Mutations in a minibinder against an immunoglobulin V-set domain-containing protein

The target is an immunoglobulin V-set domain-containing protein from Cryptodira.

Target sequence: TVNLCLLLWLSRKATTAILSFAGCWALTGPEEASGPLGGSLSVQCQYKERYQKYKKYWCRGIFLFSCSIVIQTEGSEEKLAGNRVSIHDNHTQSTFTVTMESLAWNDTDTYWCGIDRPGFDSMINVNVLVFSGKSFNSQTLRPATQKS

Starting binder sequence: QEYRMRRRNLDGVEVKMAMHEDEEDGRRRVEIRVRFRDRQVQIVIEGDRVRSSEDGLSDEIRRRLRRIYRDHPDEFADFFGEEERRALDRFLDR

This is the structural model for those sequences.
Amino acid sequence: TVNLCLLLWLSRKATTAILSFAGCWALTGPEEASGPLGGSLSVQCQYKERYQKYKKYWCRGIFLFSCSIVIQTEGSEEKLAGNRVSIHDNHTQSTFTVTMESLAWNDTDTYWCGIDRPGFDSMINVNVLVFSGKSFNSQTLRPATQKS
Amino acid sequence: QEYRMRRRNLDGVEVKMAMHEDEEDGRRRVEIRVRFRDRQVQIVIEGDRVRSSEDGLSDEIRRRLRRIYRDHPDEFADFFGEEERRALDRFLDR
Repeated sequence: TVNLCLLLWLSRKATTAILSFAGCWALTGPEEASGPLGGSLSVQCQYKERYQKYKKYWCRGIFLFSCSIVIQTEGSEEKLAGNRVSIHDNHTQSTFTVTMESLAWNDTDTYWCGIDRPGFDSMINVNVLVFSGKSFNSQTLRPATQKS
Repeated sequence: QEYRMRRRNLDGVEVKMAMHEDEEDGRRRVEIRVRFRDRQVQIVIEGDRVRSSEDGLSDEIRRRLRRIYRDHPDEFADFFGEEERRALDRFLDR
């Protein structure tokens, strides 16, 4: 049996790849997500319907082999919540959403959306940035030098 | 960009593999981390080039990895294209 994704890949190598590898993903999501200090952010990762039953997870750390699992599902359509982080797998939409609340500066890091599928995990990198939620308005406050 | 990752214990050796492909040029990077007893070796394969975390593998680790690779081809198939497969074969056939 011929793997459809391999066939599309070989077609790309033999000719200009109009049928790109875009249809071969198991998991997609944003490259970046951000939210204000003290606030919240959500990351939505999309998967192909065939992966509904598998565990989804959110893993922290730049190194794929040693990232730390922050939270994970158990394969059903469920919402699980820890202290400040929750994960919700929506089988109807084939998405899972990670929400991080009460954001702190230390939450800025590299994270991964992952699926524990048969054979191998599929993982994508998501860079999370926490920024100052307050803008000091120069009409209200006059900083000493730069912005006022 | 999607990464593949697998962790297995094969014949008493812990093997972790990861792979991703650059979407623009399709270049594949395969990373293998092998742990046996108190030794850990990392092997990186990019196209036809192979590097390891040590200056050459010890003979025992080389023999064990060669045996694992031969005896468990399905564990490696999702991570290696033909170019990487040939490169690893040459690297192990010292």

All structures and outcomes described here are model predictions, and none has been measured experimentally.

1. K16W replaces a lysine in the binder's second strand that rests against target Phe65. The binder bearing K16W is predicted to perform like the parent sequence, here the starting binder, and the mutation is not kept. Trp16 stays against Phe65 and hydrogen-bonds to its backbone, while binder Glu2 gains contact with target Trp25. These additions bring no evident benefit.

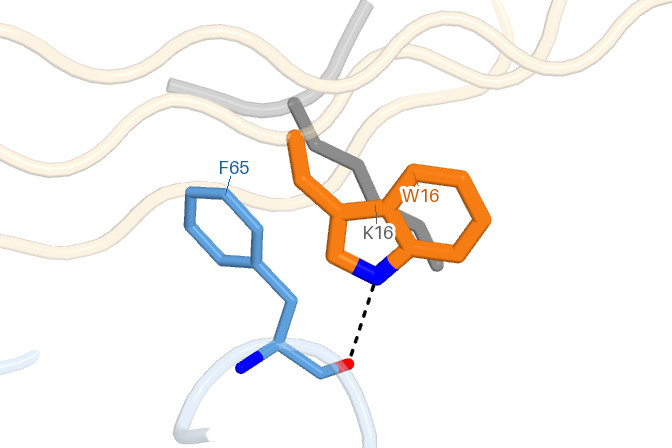
K16W beside target Phe65, with the old side chain in gray, the new one in orange and target residues in blue. Throughout, dashed lines are the polar contacts of just the one model drawn; the description keeps to bonds found in a majority of the models.

2. Y3R/R4F alters the binder's first strand, where Tyr3 lies against target Leu64 and Trp112 and pairs its backbone with target Met123, and Arg4 contacts target Phe120. It would seem that Y3R/R4F leaves predicted affinity lower, so the parent sequence stays. The binder can no longer be placed reliably. A charge beside Leu64 and Trp112 is plausibly unfavorable, but either mutation could be responsible.

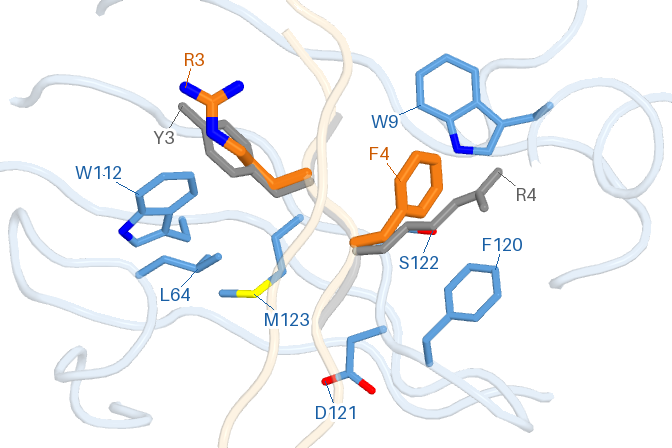
Y3R/R4F with target residues including Leu64, Trp112, Phe120 and Met123.

3. M5R changes a first-strand methionine that sits among target Leu64, Phe65, Asp121 and Met123 and shares a backbone hydrogen bond with Asp121. The model says M5R greatly weakens the interface, and it is discarded. No dependable binding geometry emerges. The likely cost is placing a charged group in a largely nonpolar site that suits the flexible, hydrophobic methionine.

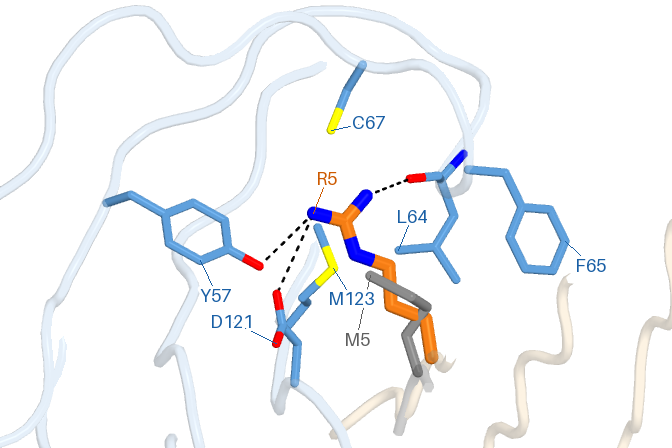
M5R with target residues including Leu64, Phe65, Asp121 and Met123.

4. E31R reverses the charge of a third-strand binder residue that touches target Phe65. The computed outcome is a complex of about the same stability, and the parent sequence is retained. Arg31 also touches Phe65, which suggests that this contact depends little on the sign of the charge.

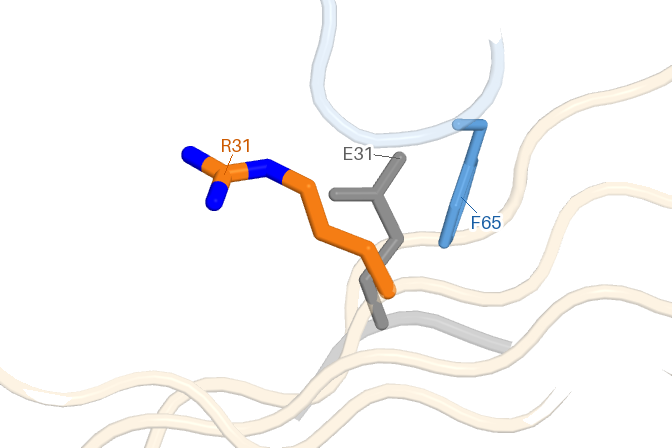
E31R in the binder beside target Phe65.

5. Y3W enlarges the first-strand aromatic residue that meets target Leu64, Trp112 and Met123. The binder bearing Y3W is predicted to outperform the parent sequence and takes its place. Trp3 keeps the packing against Leu64 and Trp112 and the backbone bond to Met123, although binder Arg6 and Phe79 lose their packing against target Gly119 and Phe120, respectively. The broader ring may cover the hydrophobic patch more fully in this sequence.

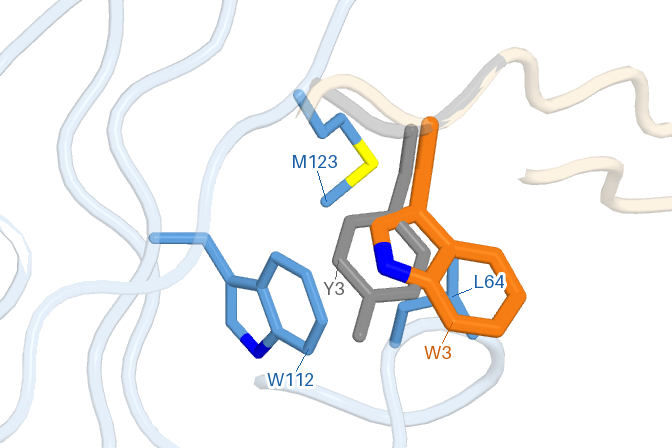
Y3W with target Leu64, Trp112 and Met123.

6. D22K reverses a charge in the binder's second strand, at a position with no lasting target contact. The mutation appears to leave predicted affinity lower and is dropped. Lys22 makes no lasting contact either, but the binder shifts: its Arg28 meets target Trp9, and its Asp78 leaves target Phe120. The effect is probably indirect, perhaps through altered charge interactions within the binder.

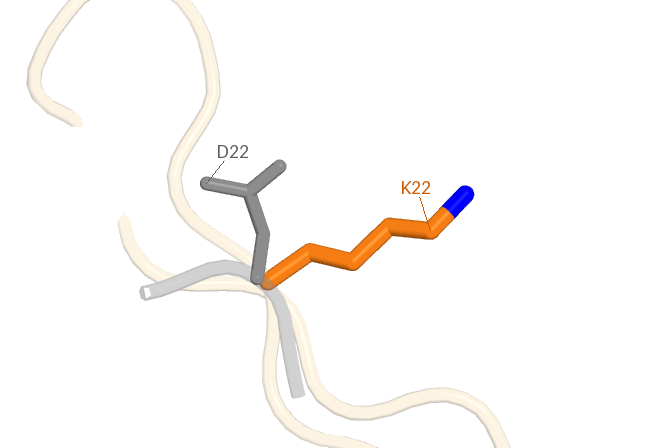
D22K, with no target residue near enough to be drawn.

7. Q1G removes the side chain of the binder's N-terminal residue, which only grazes target Met123 and Ile124. According to the model, Q1G strengthens the interface, and it joins the parent sequence. Gly1 grazes the same residues, so the contacts do not explain the gain. A smaller, more flexible terminus may let the neighboring residues settle more easily.

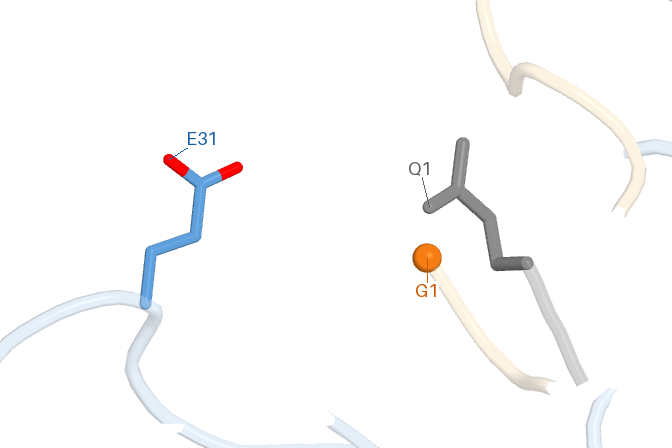
Q1G with the target's Glu31.

8. M17L puts a branched side chain in place of a second-strand methionine that lightly brushes target Phe65. The predicted outcome is an essentially unchanged complex, and the mutation is not adopted. Leu17 is just as marginal, and binder Glu2 loses a contact with target Trp25. Either hydrophobic residue seems adequate at this peripheral position.

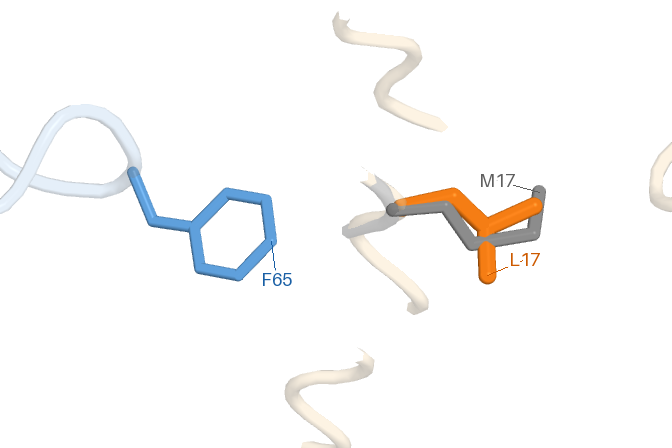
M17L near target Phe65, with the old binder laid onto the new pose.

9. R8L removes a positive charge from the binder's first strand, where Arg8 only skims target Gly119. The binder bearing R8L is expected to perform like the parent sequence, which stays as it is. Leu8 has no persistent target contact, suggesting that the arginine's light touch contributes little.

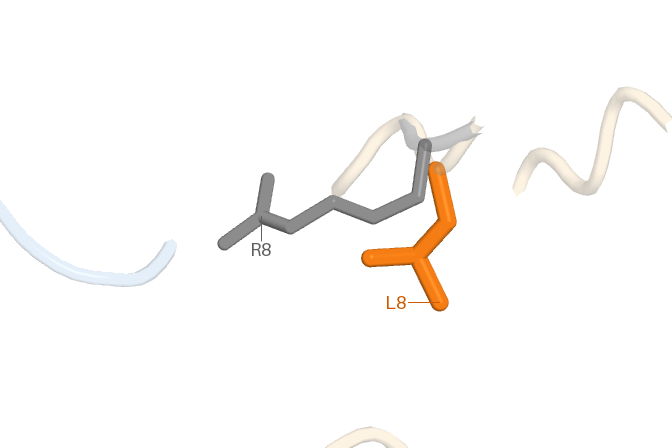
R8L, with the old binder laid onto the new pose and no target residue close enough to be drawn.

10. R4W places an aromatic ring at the first-strand position where binder Arg4 lies against target Phe120. It would seem that R4W lowers modelled affinity, so the arginine stays. Trp4 still contacts Phe120, so the loss is not simply a missing contact. Arginine may offer a cation–π interaction with that ring, or complement the charge of nearby target Asp121.

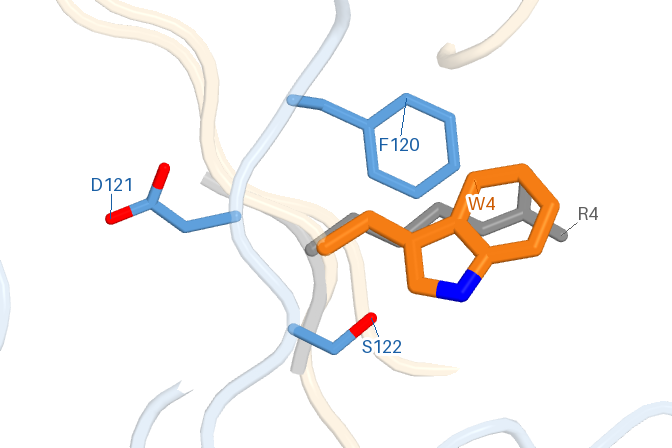
R4W with target Phe120, Asp121 and Ser122.

11. R33Y/F36V changes the binder's third strand, where Arg33 contacts target Phe65 and Phe36 has no regular target partner. The model says the pair strengthens the interface, and both mutations are carried forward. Tyr33 rests on Phe65, while Val36 remains off the interface. Binder Arg7 gains a hydrogen bond to the Phe65 backbone as binder Lys16 loses one, and binder Glu31 no longer touches that residue. Ring-to-ring packing by Tyr33 is a plausible cause, but the effects of the two mutations cannot be separated.

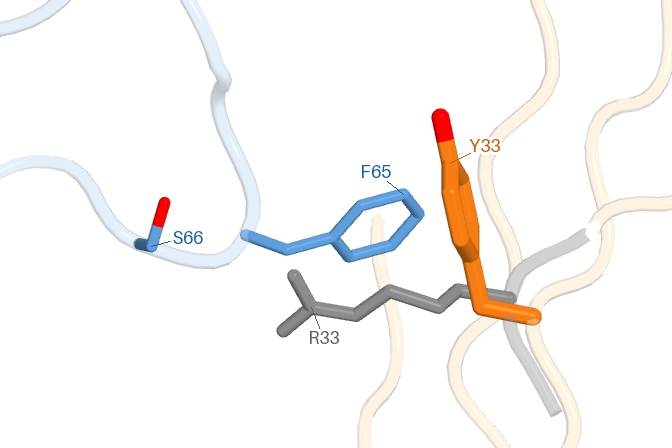
R33Y with target Phe65 and Ser66.

12. W3Y restores tyrosine where binder Trp3 lies against target Leu64, Trp112 and Met123. The computed outcome leaves the complex about as stable as before, and Trp3 is retained. Tyr3 keeps those contacts and the backbone bond to Met123, while binder Glu2 loses its packing against target Ala26. Tryptophan's advantage in design 5 thus appears to depend on the surrounding sequence.

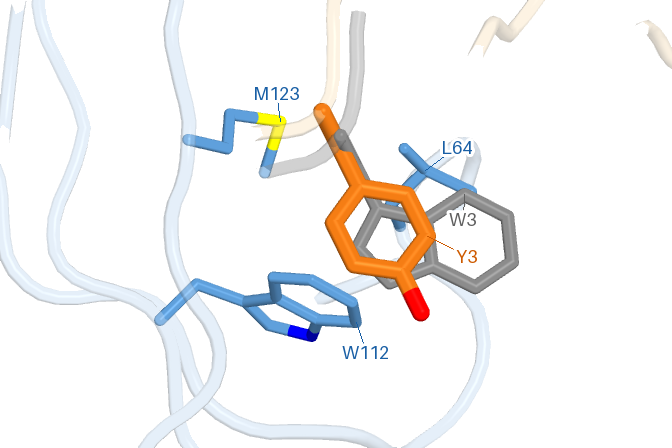
W3Y with target Leu64, Trp112 and Met123.

13. E2G removes a side chain in the binder's N-terminal loop that hydrogen-bonds to target Ser122 and the backbone of target Ala26, and lies against both and target Ile124. The binder bearing E2G is predicted to fall far below the parent sequence and is rejected. Its position on the target becomes uncertain. The glutamate probably anchors the end of the first strand, whereas glycine offers no side-chain bonds and adds flexibility next to binder Gly1.

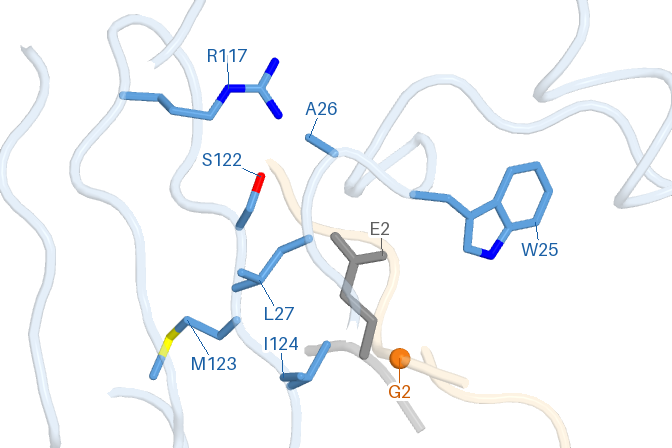
E2G with target residues including Ala26, Ser122 and Ile124.

14. R4E/D78T changes two binder residues that contact target Phe120, Arg4 in the first strand and Asp78 in the second helix. The pair appears to leave predicted affinity much lower, and neither mutation is kept. The model finds no reliable arrangement of the complex. Losing the arginine would fit design 10, and Glu4 might repel target Asp121, but D78T may also contribute.

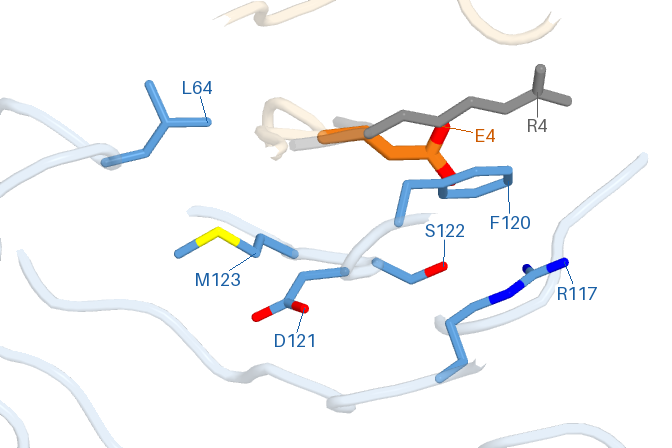
R4E, with the variant laid onto the earlier design's pose, near target residues including Arg117, Phe120 and Asp121.

15. R8L is made again, now in a parent sequence carrying R33Y/F36V, where binder Arg8 still only skims target Gly119. The model says R8L strengthens the interface, and it is adopted. Leu8 again makes no persistent target contact, so the contacts do not account for the difference from design 9. An effect within the binder that depends on the third-strand mutations is possible but unproven.

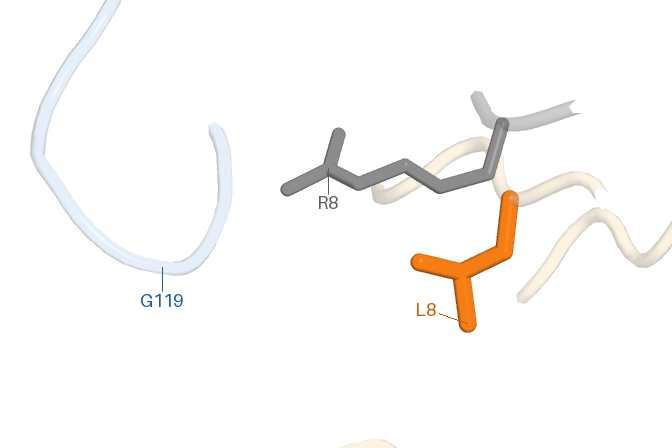
R8L near target Gly119.

16. Q40T introduces a β-branched residue in the binder's fourth strand, where Gln40 has no sustained contact with the target. The predicted outcome is a complex of similar stability, and the parent sequence stands. Thr40 is likewise off the interface, which probably explains the tolerance.

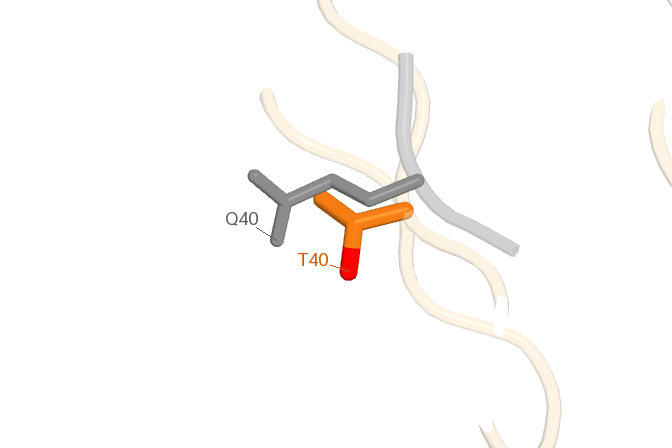
Q40T, with no target residue within drawing range.

The best design carries Q1G/Y3W/R8L/R33Y/F36V. It is predicted to be far better than the starting binder, and its interface is modelled with confidence.

Final binder sequence: GEWRMRRLNLDGVEVKMAMHEDEEDGRRRVEIYVRVRDRQVQIVIEGDRVRSSEDGLSDEIRRRLRRIYRDHPDEFADFFGEEERRALDRFLDR

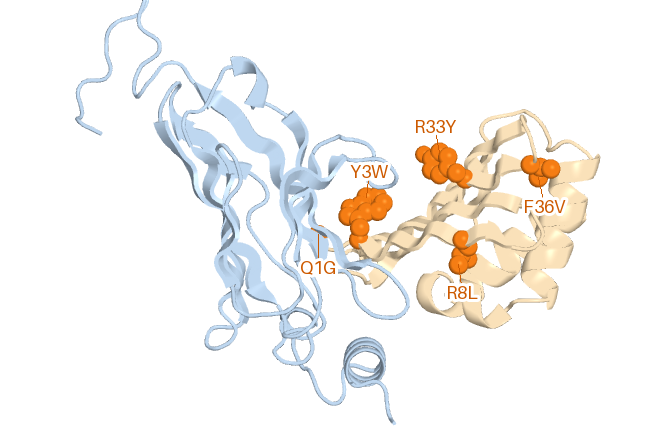
The whole final complex, with the target in pale blue, the binder in pale orange and side chains that differ from the start as orange spheres.

The predictions favor a binder whose first strand pairs with the target backbone, binder residue 3 with target Met123 and binder residue 5 with target Asp121. Position 3 suits an aromatic ring against target Leu64 and Trp112, with tryptophan matching or exceeding tyrosine, and position 5 suits a hydrophobic methionine beside target Leu64 and Phe65. Polar side chains matter too: glutamate is favored at position 2, bonding to target Ala26 and Ser122, and arginine at position 4, against target Phe120.

Around this strand, binder Arg6 and Arg7 hydrogen-bond to the backbones of target Gly119 and Phe65, respectively, and binder Asp78 and Phe79 also contact target Phe120. Binder Lys16, Ala18 and Tyr33 surround target Phe65, with the tyrosine reaching target Phe63 as well, although its benefit is seen only together with F36V. Binder positions 16, 17, 31 and 40 tolerate the substitutions tried, and Gly1 and Leu8 help for reasons the contacts leave open, the latter only in the later sequence. The predictions disfavor arginine at position 5, removal of the Glu2 side chain, the replacements tried for Arg4 (only tryptophan in isolation), and charge reversal at binder Asp22, even though it lies outside the interface.